On the bacterial toxin HicA, the surface covered by this nanobody spanned two helical stretches and the loop at the start of the chain. It offered a mixture of hydrophobic side chains, charged groups and exposed backbone. All structures and effects described here came from computation, with designs ranked on their modelled interfaces, and none was measured in an experiment.

HicA sequence: MRSNPANVRFSELCKVCERYFGNPRQSGSSHRVYKMPWQGDPRVNIQNDKGKAKAYQVRQVLKAIERLNDESR

Starting nanobody: EVQLVESGGGLVQPGGSLRLSCAASGFTLRNYRLAWYRQAPGKGRELVAGIILGILYYYADSVKGRFTISRDNAKNTLYLQMNSLRPEDTAVYYCAATRSLFSDNLGDFHWGQGTLVTVSS

Co-folded model of the target and the binder:
């Protein structure tokens, strides 16, 4: 079964990001930037594409959340 | 401790509807990848529908447009609304949850004991 991240609403992705990453380091009308807690100053960007999130950014968010889950073990 | 308990299965005629429930205890569903699987007699366990963190919803092609997965975070409960049921939907339905957002390894899931759905005239 394949999930289809191209149909994710930007507003819903924002809610998930804030729950797991906290307040964005940078936010605007079309994008938000979240700082990750690990070394190298990594960031996760999300962009509003006509109300929807970009598919690759959804995947990046999910991978970052999975890493947070693994490190909290 | 960690438990998933399915309910709502039963005997229903073709074209009918059922709503399955899965009550979770010992963990919070909101933080998990959630799914319903089913297993027909003599067949392997197959994915029916899933939710990843409330943002990504997916369905097997055989149930698209007929089944709806949902959750109620306040009640810590996962649901499967099944409409327009067909005899081939007859199976034991299992609730499943995992923190492994991308794994297809069934051993990474917590499982309920299942609820039987029989679609027959």
């Amino acid at each position: 079964m394949r999930s289809n991240p191209a149909n994710v609403r930007f507003s819903e992705l924002c809610k998930v990001c804030e729950r797991y990453f906290g307040n964005p380091r940078q936010s605007g009308s079309s994008h938000r930037v979240y700082k990750m807690p690990w070394q190298g100053d990594p960031r996760v960007n999300i962009q509003n594409d006509k109300g929807k999130a970009k598919a690759y950014q959804v995947r990046q968010v999910l991978k970052a959340i999975e890493r947070l889950n693994d490190e909290s073990r | 401790e960690v438990q998933l308990v399915e309910s709502g299965g039963g005997l229903v005629q073709p074209g009918g509807s059922l709503r399955l429930s899965c009550a979770a205890s010992g963990f919070t569903l909101r933080n998990y990848r959630l799914a319903w699987y089913r297993q027909a007699p003599g067949k392997g366990r197959e994915l029916v529908a899933g939710i990843i963190l409330g943002i990504l919803y997916y369905y097997a092609d055989s149930v698209k447009g007929r089944f709806t997965i949902s959750r109620d975070n306040a009640k810590n409960t996962l649901y499967l609304q099944m409409n327009s049921l067909r005899p081939e939907d007859t199976a034991v339905y299992y609730c499943a949850a995992t923190r492994s957002l991308f794994s297809d390894n069934l051993g990474d899931f917590h499982w309920g004991q299942g609820t039987l759905v029989t679609v027959s005239s």

Residues are numbered sequentially along each chain, not by an antibody scheme, and belong to the nanobody unless assigned to the target. Each design was made from, and compared with, the best one so far, called the parent.

## Design 1: all three binding loops

R30K/Y58F/Y59K/R99K exchanged arginine for lysine in CDR1 and CDR3, while in CDR2 one tyrosine lost its hydroxyl and another became lysine. The starting nanobody had no reliable placement on HicA, so the old residues had no assignable contacts.

Predicted binding was weaker. The variant could not be placed reliably either, leaving no structural explanation, and the start remained the parent.

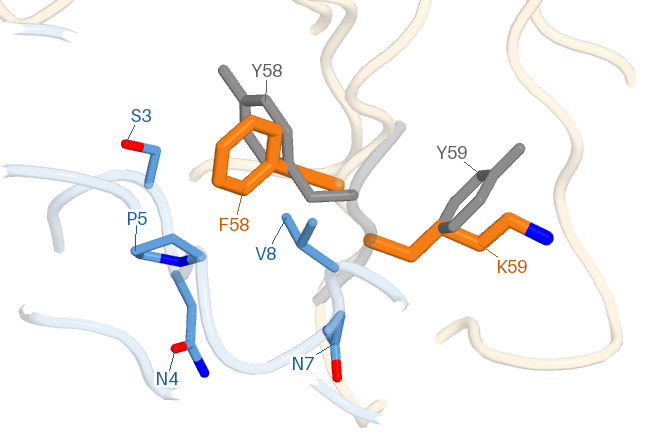
Y58F/Y59K near target Asn4, Pro5 and Val8, with the old binder laid onto the new pose, old side chains gray, new ones orange and target residues blue. The close-ups each come from a single predicted structure, whose polar contacts are dashed; the text follows the consensus of the predictions, so the two can differ.

## Design 2: charge in CDR3

R99S/L101E removed a positive charge from CDR3 and put a negative one in place of a leucine. The original contacts were again unknown.

This design was predicted to bind worse and was set aside. With no dependable model of the complex, the cost could not be traced to either swap.

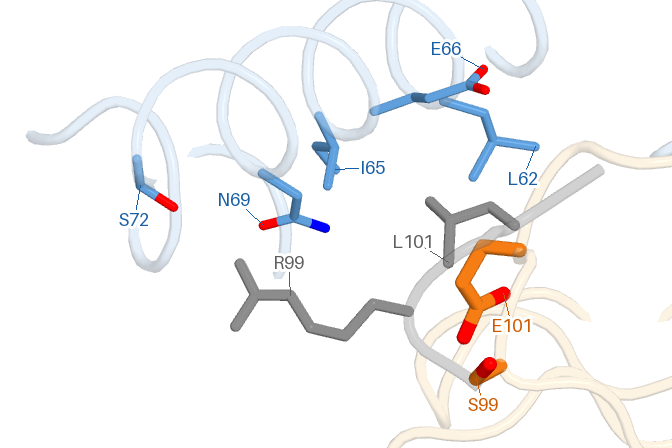
R99S/L101E beside target Leu62, Ile65 and Glu66.

## Design 3: CDR2 and CDR3 together

Y57R/Y58N/S100R/G107D replaced two neighbouring CDR2 tyrosines and added an arginine and an aspartate to CDR3. None of the old residues had known partners.

Predicted affinity rose sharply, and this design became the parent. The nanobody now took up a defined position, with Asn58 against target Pro5 and Arg100 in a salt bridge with target Glu66. Arg57 and Asp107 made no consistent contact with HicA. Because the swaps came together, none could be given the credit, however persuasive the salt bridge looked.

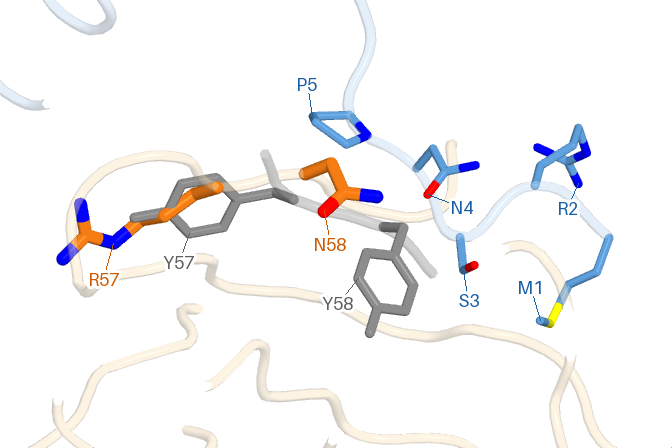
Y57R/Y58N alongside target residues Met1 to Pro5.

## Design 4: polar and hydrophobic contacts

N31D/R33Y/I55S/L101D touched every binding loop. Asn31 had hydrogen-bonded to target Tyr20, and Arg33 to target Ser3 and Asn4. Ile55 had rested on one target helix at Glu12, Lys15, Val16 and Arg19, and Leu101 on the other at Leu62, Ile65 and Glu66.

The combination was predicted to be very harmful, and no clear binding position survived. Serine probably covered too little of the helix, while Asp101 would have brought a negative charge close to target Glu66. The CDR1 swaps may also have contributed.

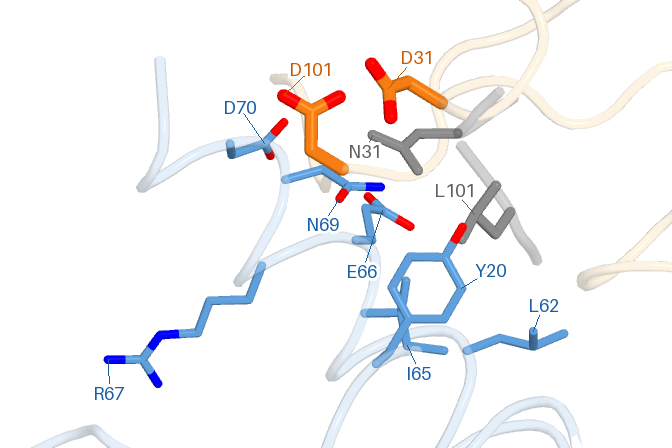
N31D/L101D overlaid on the parent's pose, near target Tyr20, Ile65, Glu66 and Asn69.

## Design 5: position 58

N58S shortened the side chain that had leaned against target Pro5, while keeping it polar.

Predicted binding was much weaker, and the nanobody's placement became uncertain. As a lone swap, this showed that position 58 mattered in this parent. Serine may have been too small to cover the target's proline ring.

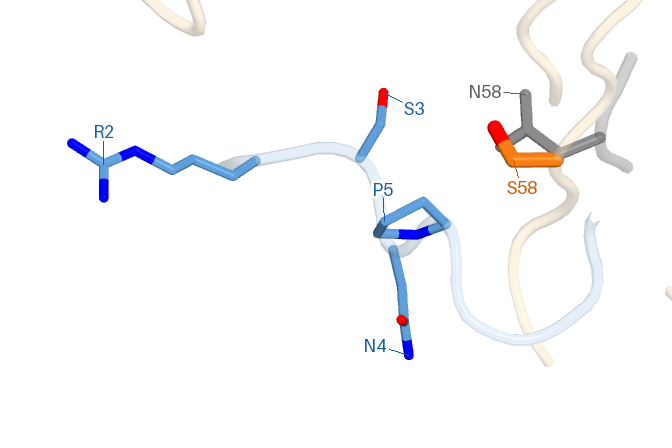
N58S next to target Ser3, Asn4 and Pro5.

## Design 6: position 55 and CDR3

In I55H/R100E/F102Q/S103P, the swaps fell on Ile55, which lay over target Val16 and its neighbours, and on Arg100, the partner of target Glu66. Phe102 had contacted target Asn4, Arg59 and Leu62, and the Ser103 backbone had hydrogen-bonded to target Ser3 and Asn4.

Predicted affinity fell steeply, with no trustworthy pose. Several causes were plausible: histidine and glutamine reduced hydrophobic character, Glu100 would have faced a like charge, and proline restricts the backbone and lacks an amide hydrogen to donate.

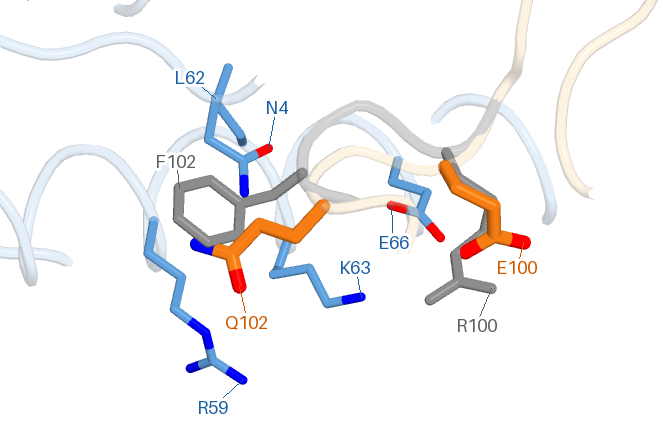
R100E/F102Q overlaid on the parent's pose, near target Arg59, Leu62 and Glu66.

## Design 7: positions 58 and 102

N58P/F102Y put a proline where Asn58 had met target Pro5, and added a hydroxyl to the ring that had touched target Asn4, Arg59 and Leu62.

The pair was predicted to bind better and was carried forward. Pro58 reached both Pro5 and Val8 of the target, while Tyr102 hydrogen-bonded to target Arg59 and lay against it and target Lys63.

The whole nanobody also shifted. Leu56 gained contact with target Val8 and Leu13, and the Arg57 backbone bonded to target Glu12. In exchange, Asn31 left target Tyr20 and Asn69, and Arg33 lost its bond to target Asn4. Fuller hydrophobic packing by CDR2 and the new hydrogen bonds probably outweighed those losses, though the two swaps were not separated.

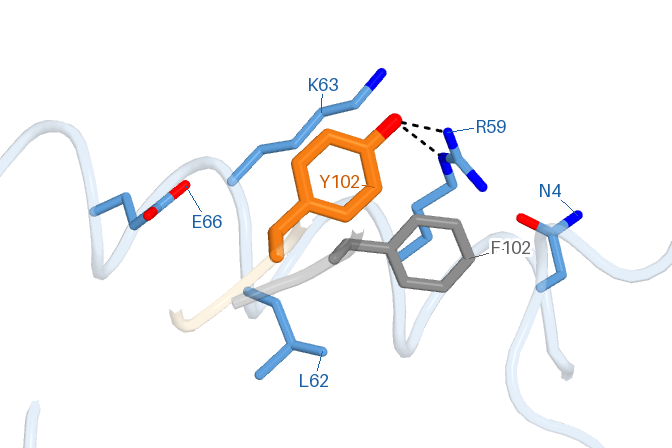
F102Y among target Arg59, Leu62, Lys63 and Glu66.

## Design 8: size and charge

I55V/P58N/L101G/D104R trimmed Ile55 on target Glu12, Lys15 and Val16, and removed Pro58 from target Pro5 and Val8. It also deleted the Leu101 side chain from target Ile65 and Glu66, and reversed the charge of Asp104, which had paired with target Arg59.

This design was predicted to bind far worse and had no settled orientation. Lost packing in both loops, together with repulsion between arginines, offered a likely explanation.

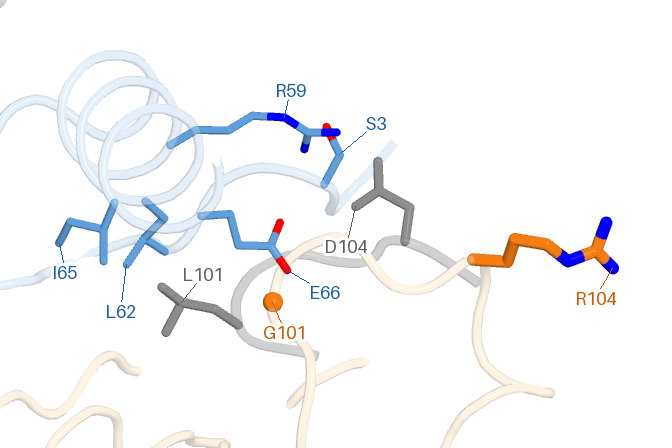
L101G/D104R overlaid on the parent's pose, near target Arg59, Ile65 and Glu66.

## Design 9: position 56

L56Y introduced an aromatic ring where leucine had nestled among target Val8, Glu12, Leu13 and Val16.

A large decrease in predicted affinity followed, and the complex could no longer be modelled with confidence. This mostly hydrophobic site seemed to suit leucine's size and branched shape, with little allowance for a long, rigid ring ending in a hydroxyl.

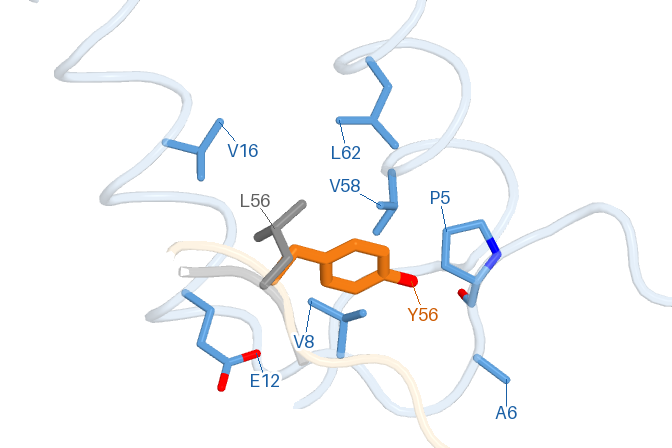
L56Y overlaid on the parent's pose, near target Val8, Glu12, Val16 and Leu62.

## Design 10: nonpolar replacements

I55M/R57F/L101V/D104G altered the helix contacts of Ile55, around target Val16, and Leu101, at target Ile65 and Glu66. Arg57 had bonded to target Glu12 through its backbone, and Asp104 had formed a salt bridge with target Arg59.

Together the swaps were predicted to be strongly harmful, and no reliable contacts emerged. Methionine may have fitted less snugly than isoleucine, or losing the charged residues may have mattered, but the effects could not be separated.

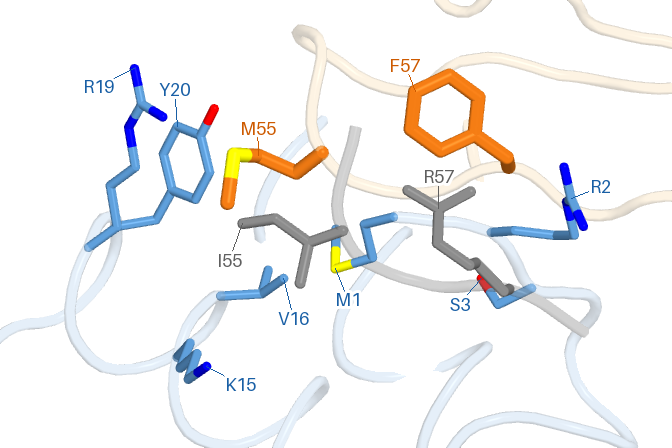
I55M/R57F with target Arg2, Lys15, Val16 and Arg19.

## Design 11: positions 56, 59, 100 and 102

L56M/Y59I/R100K/Y102Q changed Leu56 in its hydrophobic site and Tyr59, whose backbone had bonded to target Ala6 and Asn7. In CDR3, Arg100 had paired with target Glu66, and Tyr102 had engaged target Arg59 and Lys63.

Predicted binding was far weaker, without a well-defined pose. Lysine preserved the charge at 100, so suspicion fell more on the altered shape at 56 and the missing aromatic rings, although no swap was tested alone.

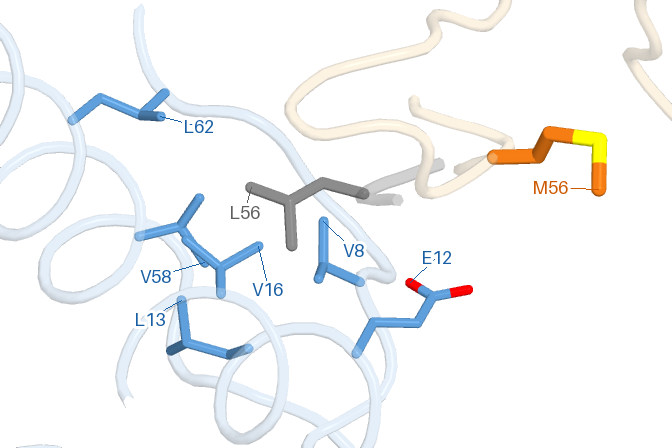
L56M overlaid on the parent's pose, near target Val8, Leu13 and Val16.

## Design 12: position 100

R100S, made on design 7, restored the starting serine in place of the arginine that had formed a salt bridge with target Glu66.

Predicted affinity increased, making this the new parent. Ser100 had no consistent target contact, and the backbone bond from Leu101 to target Glu66 disappeared too, so the contacts did not explain the gain. Exposed salt bridges often contribute little, because both partners give up water and freedom of movement to form them. The result also suggested that Arg100 had not driven the gain in design 3.

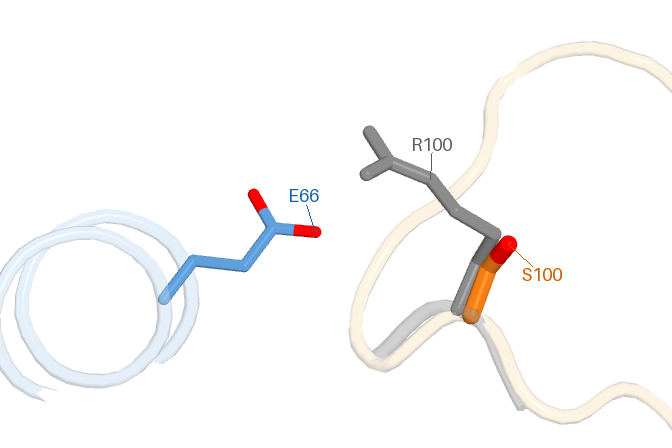
R100S opposite target Glu66.

## Design 13: tyrosines in CDR2

I52Y/R57Y enlarged Ile52, which had bridged target Pro5 and Leu62, and returned the starting tyrosine to position 57, where the backbone had bonded to target Glu12.

The design was predicted to bind much worse and lost its clear placement. Tyr52 may have crowded the space between the target's loop and helix. Removing a positive charge near target Glu12 could also have played a part.

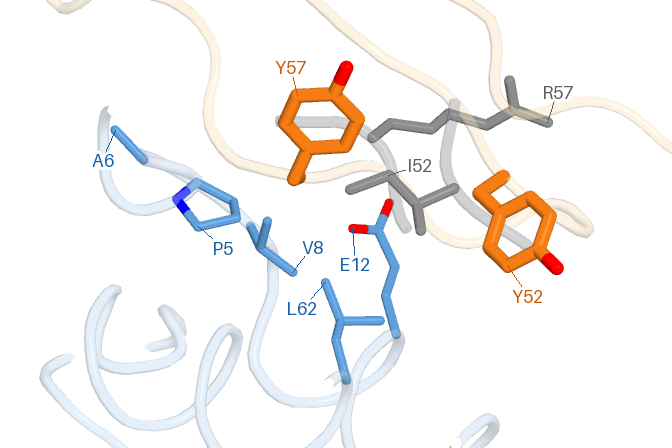
I52Y/R57Y overlaid on the parent's pose, near target Pro5, Glu12 and Leu62.

## Design 14: rings and aliphatic chains

I52F/L53V/Y59H/Y102M revisited Ile52, between target Pro5 and Leu62, and shortened Leu53, which had touched target Val16 and Tyr20. Tyr59 had made backbone bonds to the target's opening loop, and Tyr102 had spread across target Arg59, Leu62, Lys63 and Glu66.

Predicted affinity dropped a long way, leaving no credible pose. A ring at 52 had again accompanied a large loss, consistent with limited room, but the other swaps could equally have disturbed the fit.

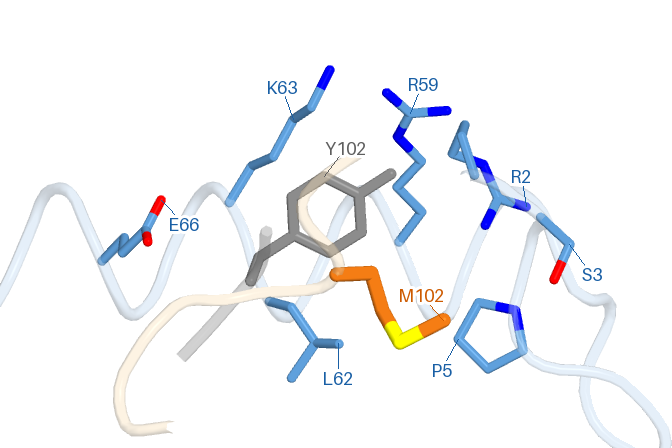
Y102M overlaid on the parent's pose, near target Arg59, Leu62, Lys63 and Glu66.

## Design 15: positions 102 and 104

Y102R/D104E replaced the tyrosine lying along the target helix from Arg59 to Glu66 and lengthened Asp104, which in this parent had rested against target Arg2.

Predicted binding was essentially unchanged, and the parent was kept. Arg102 lay against target Leu62, Lys63 and Glu66, forming a salt bridge and a backbone hydrogen bond with the last. Glu104 only grazed target Ser3, and Ile52 lost contact with target Pro5. Arginine's long chain and flat tip apparently stood in for the ring, or gains and losses cancelled.

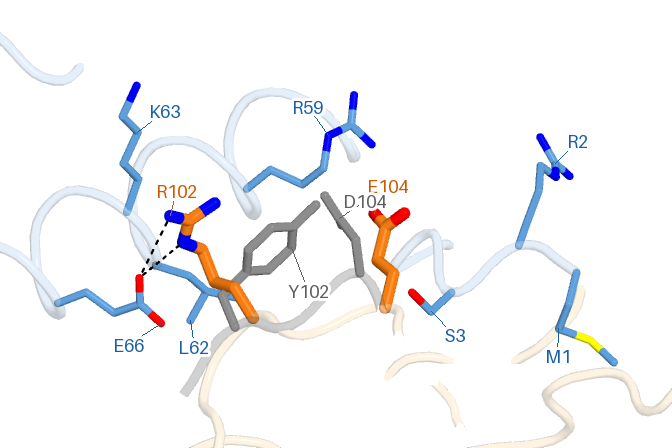
Y102R/D104E with target Arg2, Ser3, Leu62 and Glu66.

## Design 16: adjacent pairs in two loops

L56M/R57L/L101I/Y102Q changed a pair facing each helix. Leu56 had filled the site around target Leu13, beside the Arg57 backbone bond to target Glu12. Leu101 and Tyr102 had covered the target helix between Arg59 and Glu66.

The set was predicted to be highly harmful, and the binding position became unclear. It shared L56M and Y102Q with design 11, which hinted that one or both fitted poorly without establishing it.

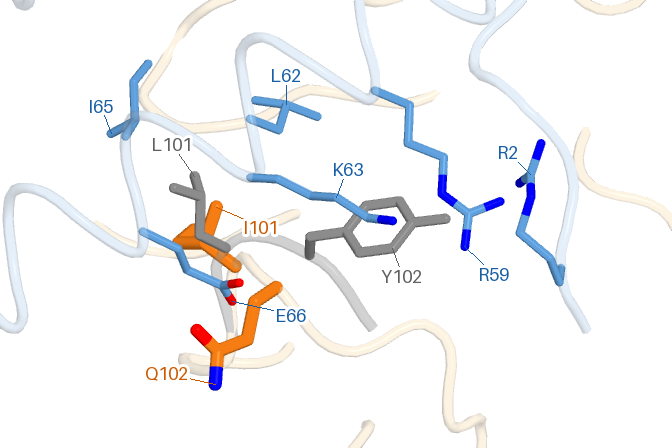
L101I/Y102Q overlaid on the parent's pose, near target Arg59, Leu62, Ile65 and Glu66.

## Design 17: position 101

L101V shortened the hydrophobic side chain that had contacted target Ile65 and Glu66.

The swap was predicted to be harmless but offered no clear gain, so it was not kept. Val101 touched target Leu62 instead, and Asp104 gained a hydrogen bond to the backbone of target Ser3. This helix face seemed to accept a small aliphatic residue in more than one way. In hindsight, L101V alone was unlikely to explain design 10, although that design had a different parent.

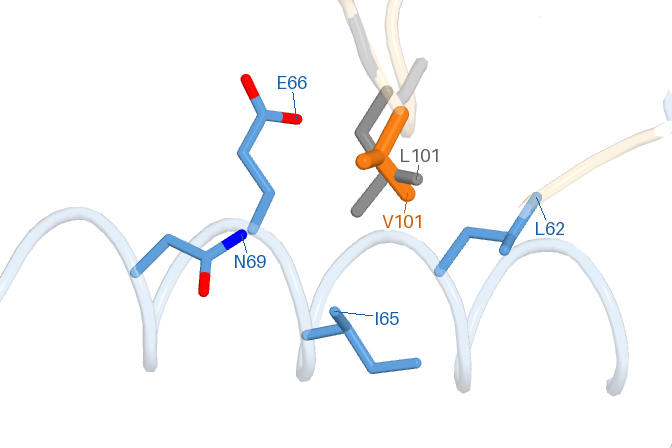
L101V beside target Leu62, Ile65 and Glu66.

## Design 18: positions 56 and 57

L56F/R57Q placed phenylalanine where leucine had met target Val8, Glu12, Leu13 and Val16, and neutralized Arg57, whose backbone had bonded to target Glu12.

Predicted affinity decreased greatly, and no dependable pose remained. Read alongside L56Y, this suggested a problem of shape at 56 that went beyond tyrosine's hydroxyl. However, every design that replaced Arg57 also fared badly, always with other swaps present, so its side chain may have mattered too.

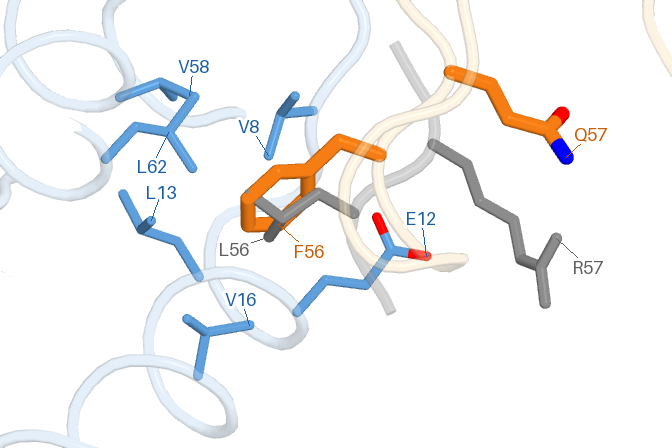
L56F/R57Q near target Val8, Glu12, Leu13 and Val16.

## What the predictions favored on HicA

Design 12 ranked best overall, differing from the start by Y57R/Y58P/F102Y/G107D. It was predicted to bind far better than the start, with moderate confidence in its modelled interface.

Final nanobody: EVQLVESGGGLVQPGGSLRLSCAASGFTLRNYRLAWYRQAPGKGRELVAGIILGILRPYADSVKGRFTISRDNAKNTLYLQMNSLRPEDTAVYYCAATRSLYSDNLDDFHWGQGTLVTVSS

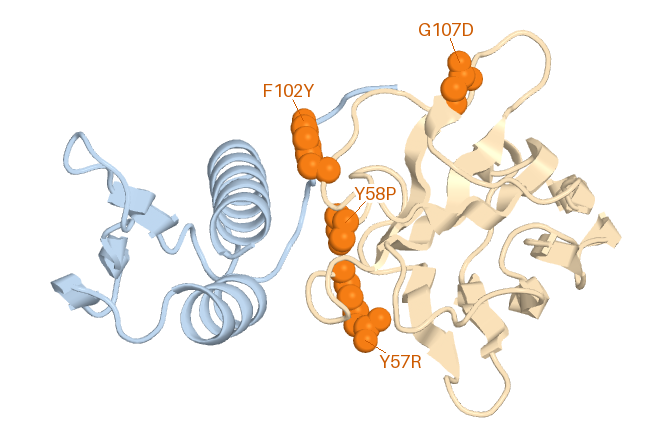
The whole final complex, with HicA pale blue, the nanobody pale orange and the side chains that differ from the start as orange spheres.

CDR2 carried much of the interface, and there the predictions favored aliphatic side chains of closely matched shape. Ile52 bridged target Pro5 and Leu62, while Leu53, Ile55 and Leu56 gathered around target Val16, and Pro58 covered target Pro5 and Val8. Backbone hydrogen bonds from Arg57 and Tyr59 tied this loop to target Glu12, Ala6 and Asn7. Framework Asp61 and Lys64 also met target Asn7, though Lys64 sat near the like charge of target Lys52.

CDR3 covered the other helix and allowed more variety: leucine or valine at 101, and a large side chain such as tyrosine or arginine at 102. At 100, serine was preferred to arginine despite the available salt bridge.

The clearest things to avoid were tyrosine at 56 and serine at 58, each tested alone. Combined swaps argued more tentatively against rings at 52, other replacements for Ile55, Leu56 or Arg57, acidic residues or glycine at 101, and glutamine at 102. Overall, the predictions favored a close hydrophobic fit supported by backbone hydrogen bonds over additional charge pairs.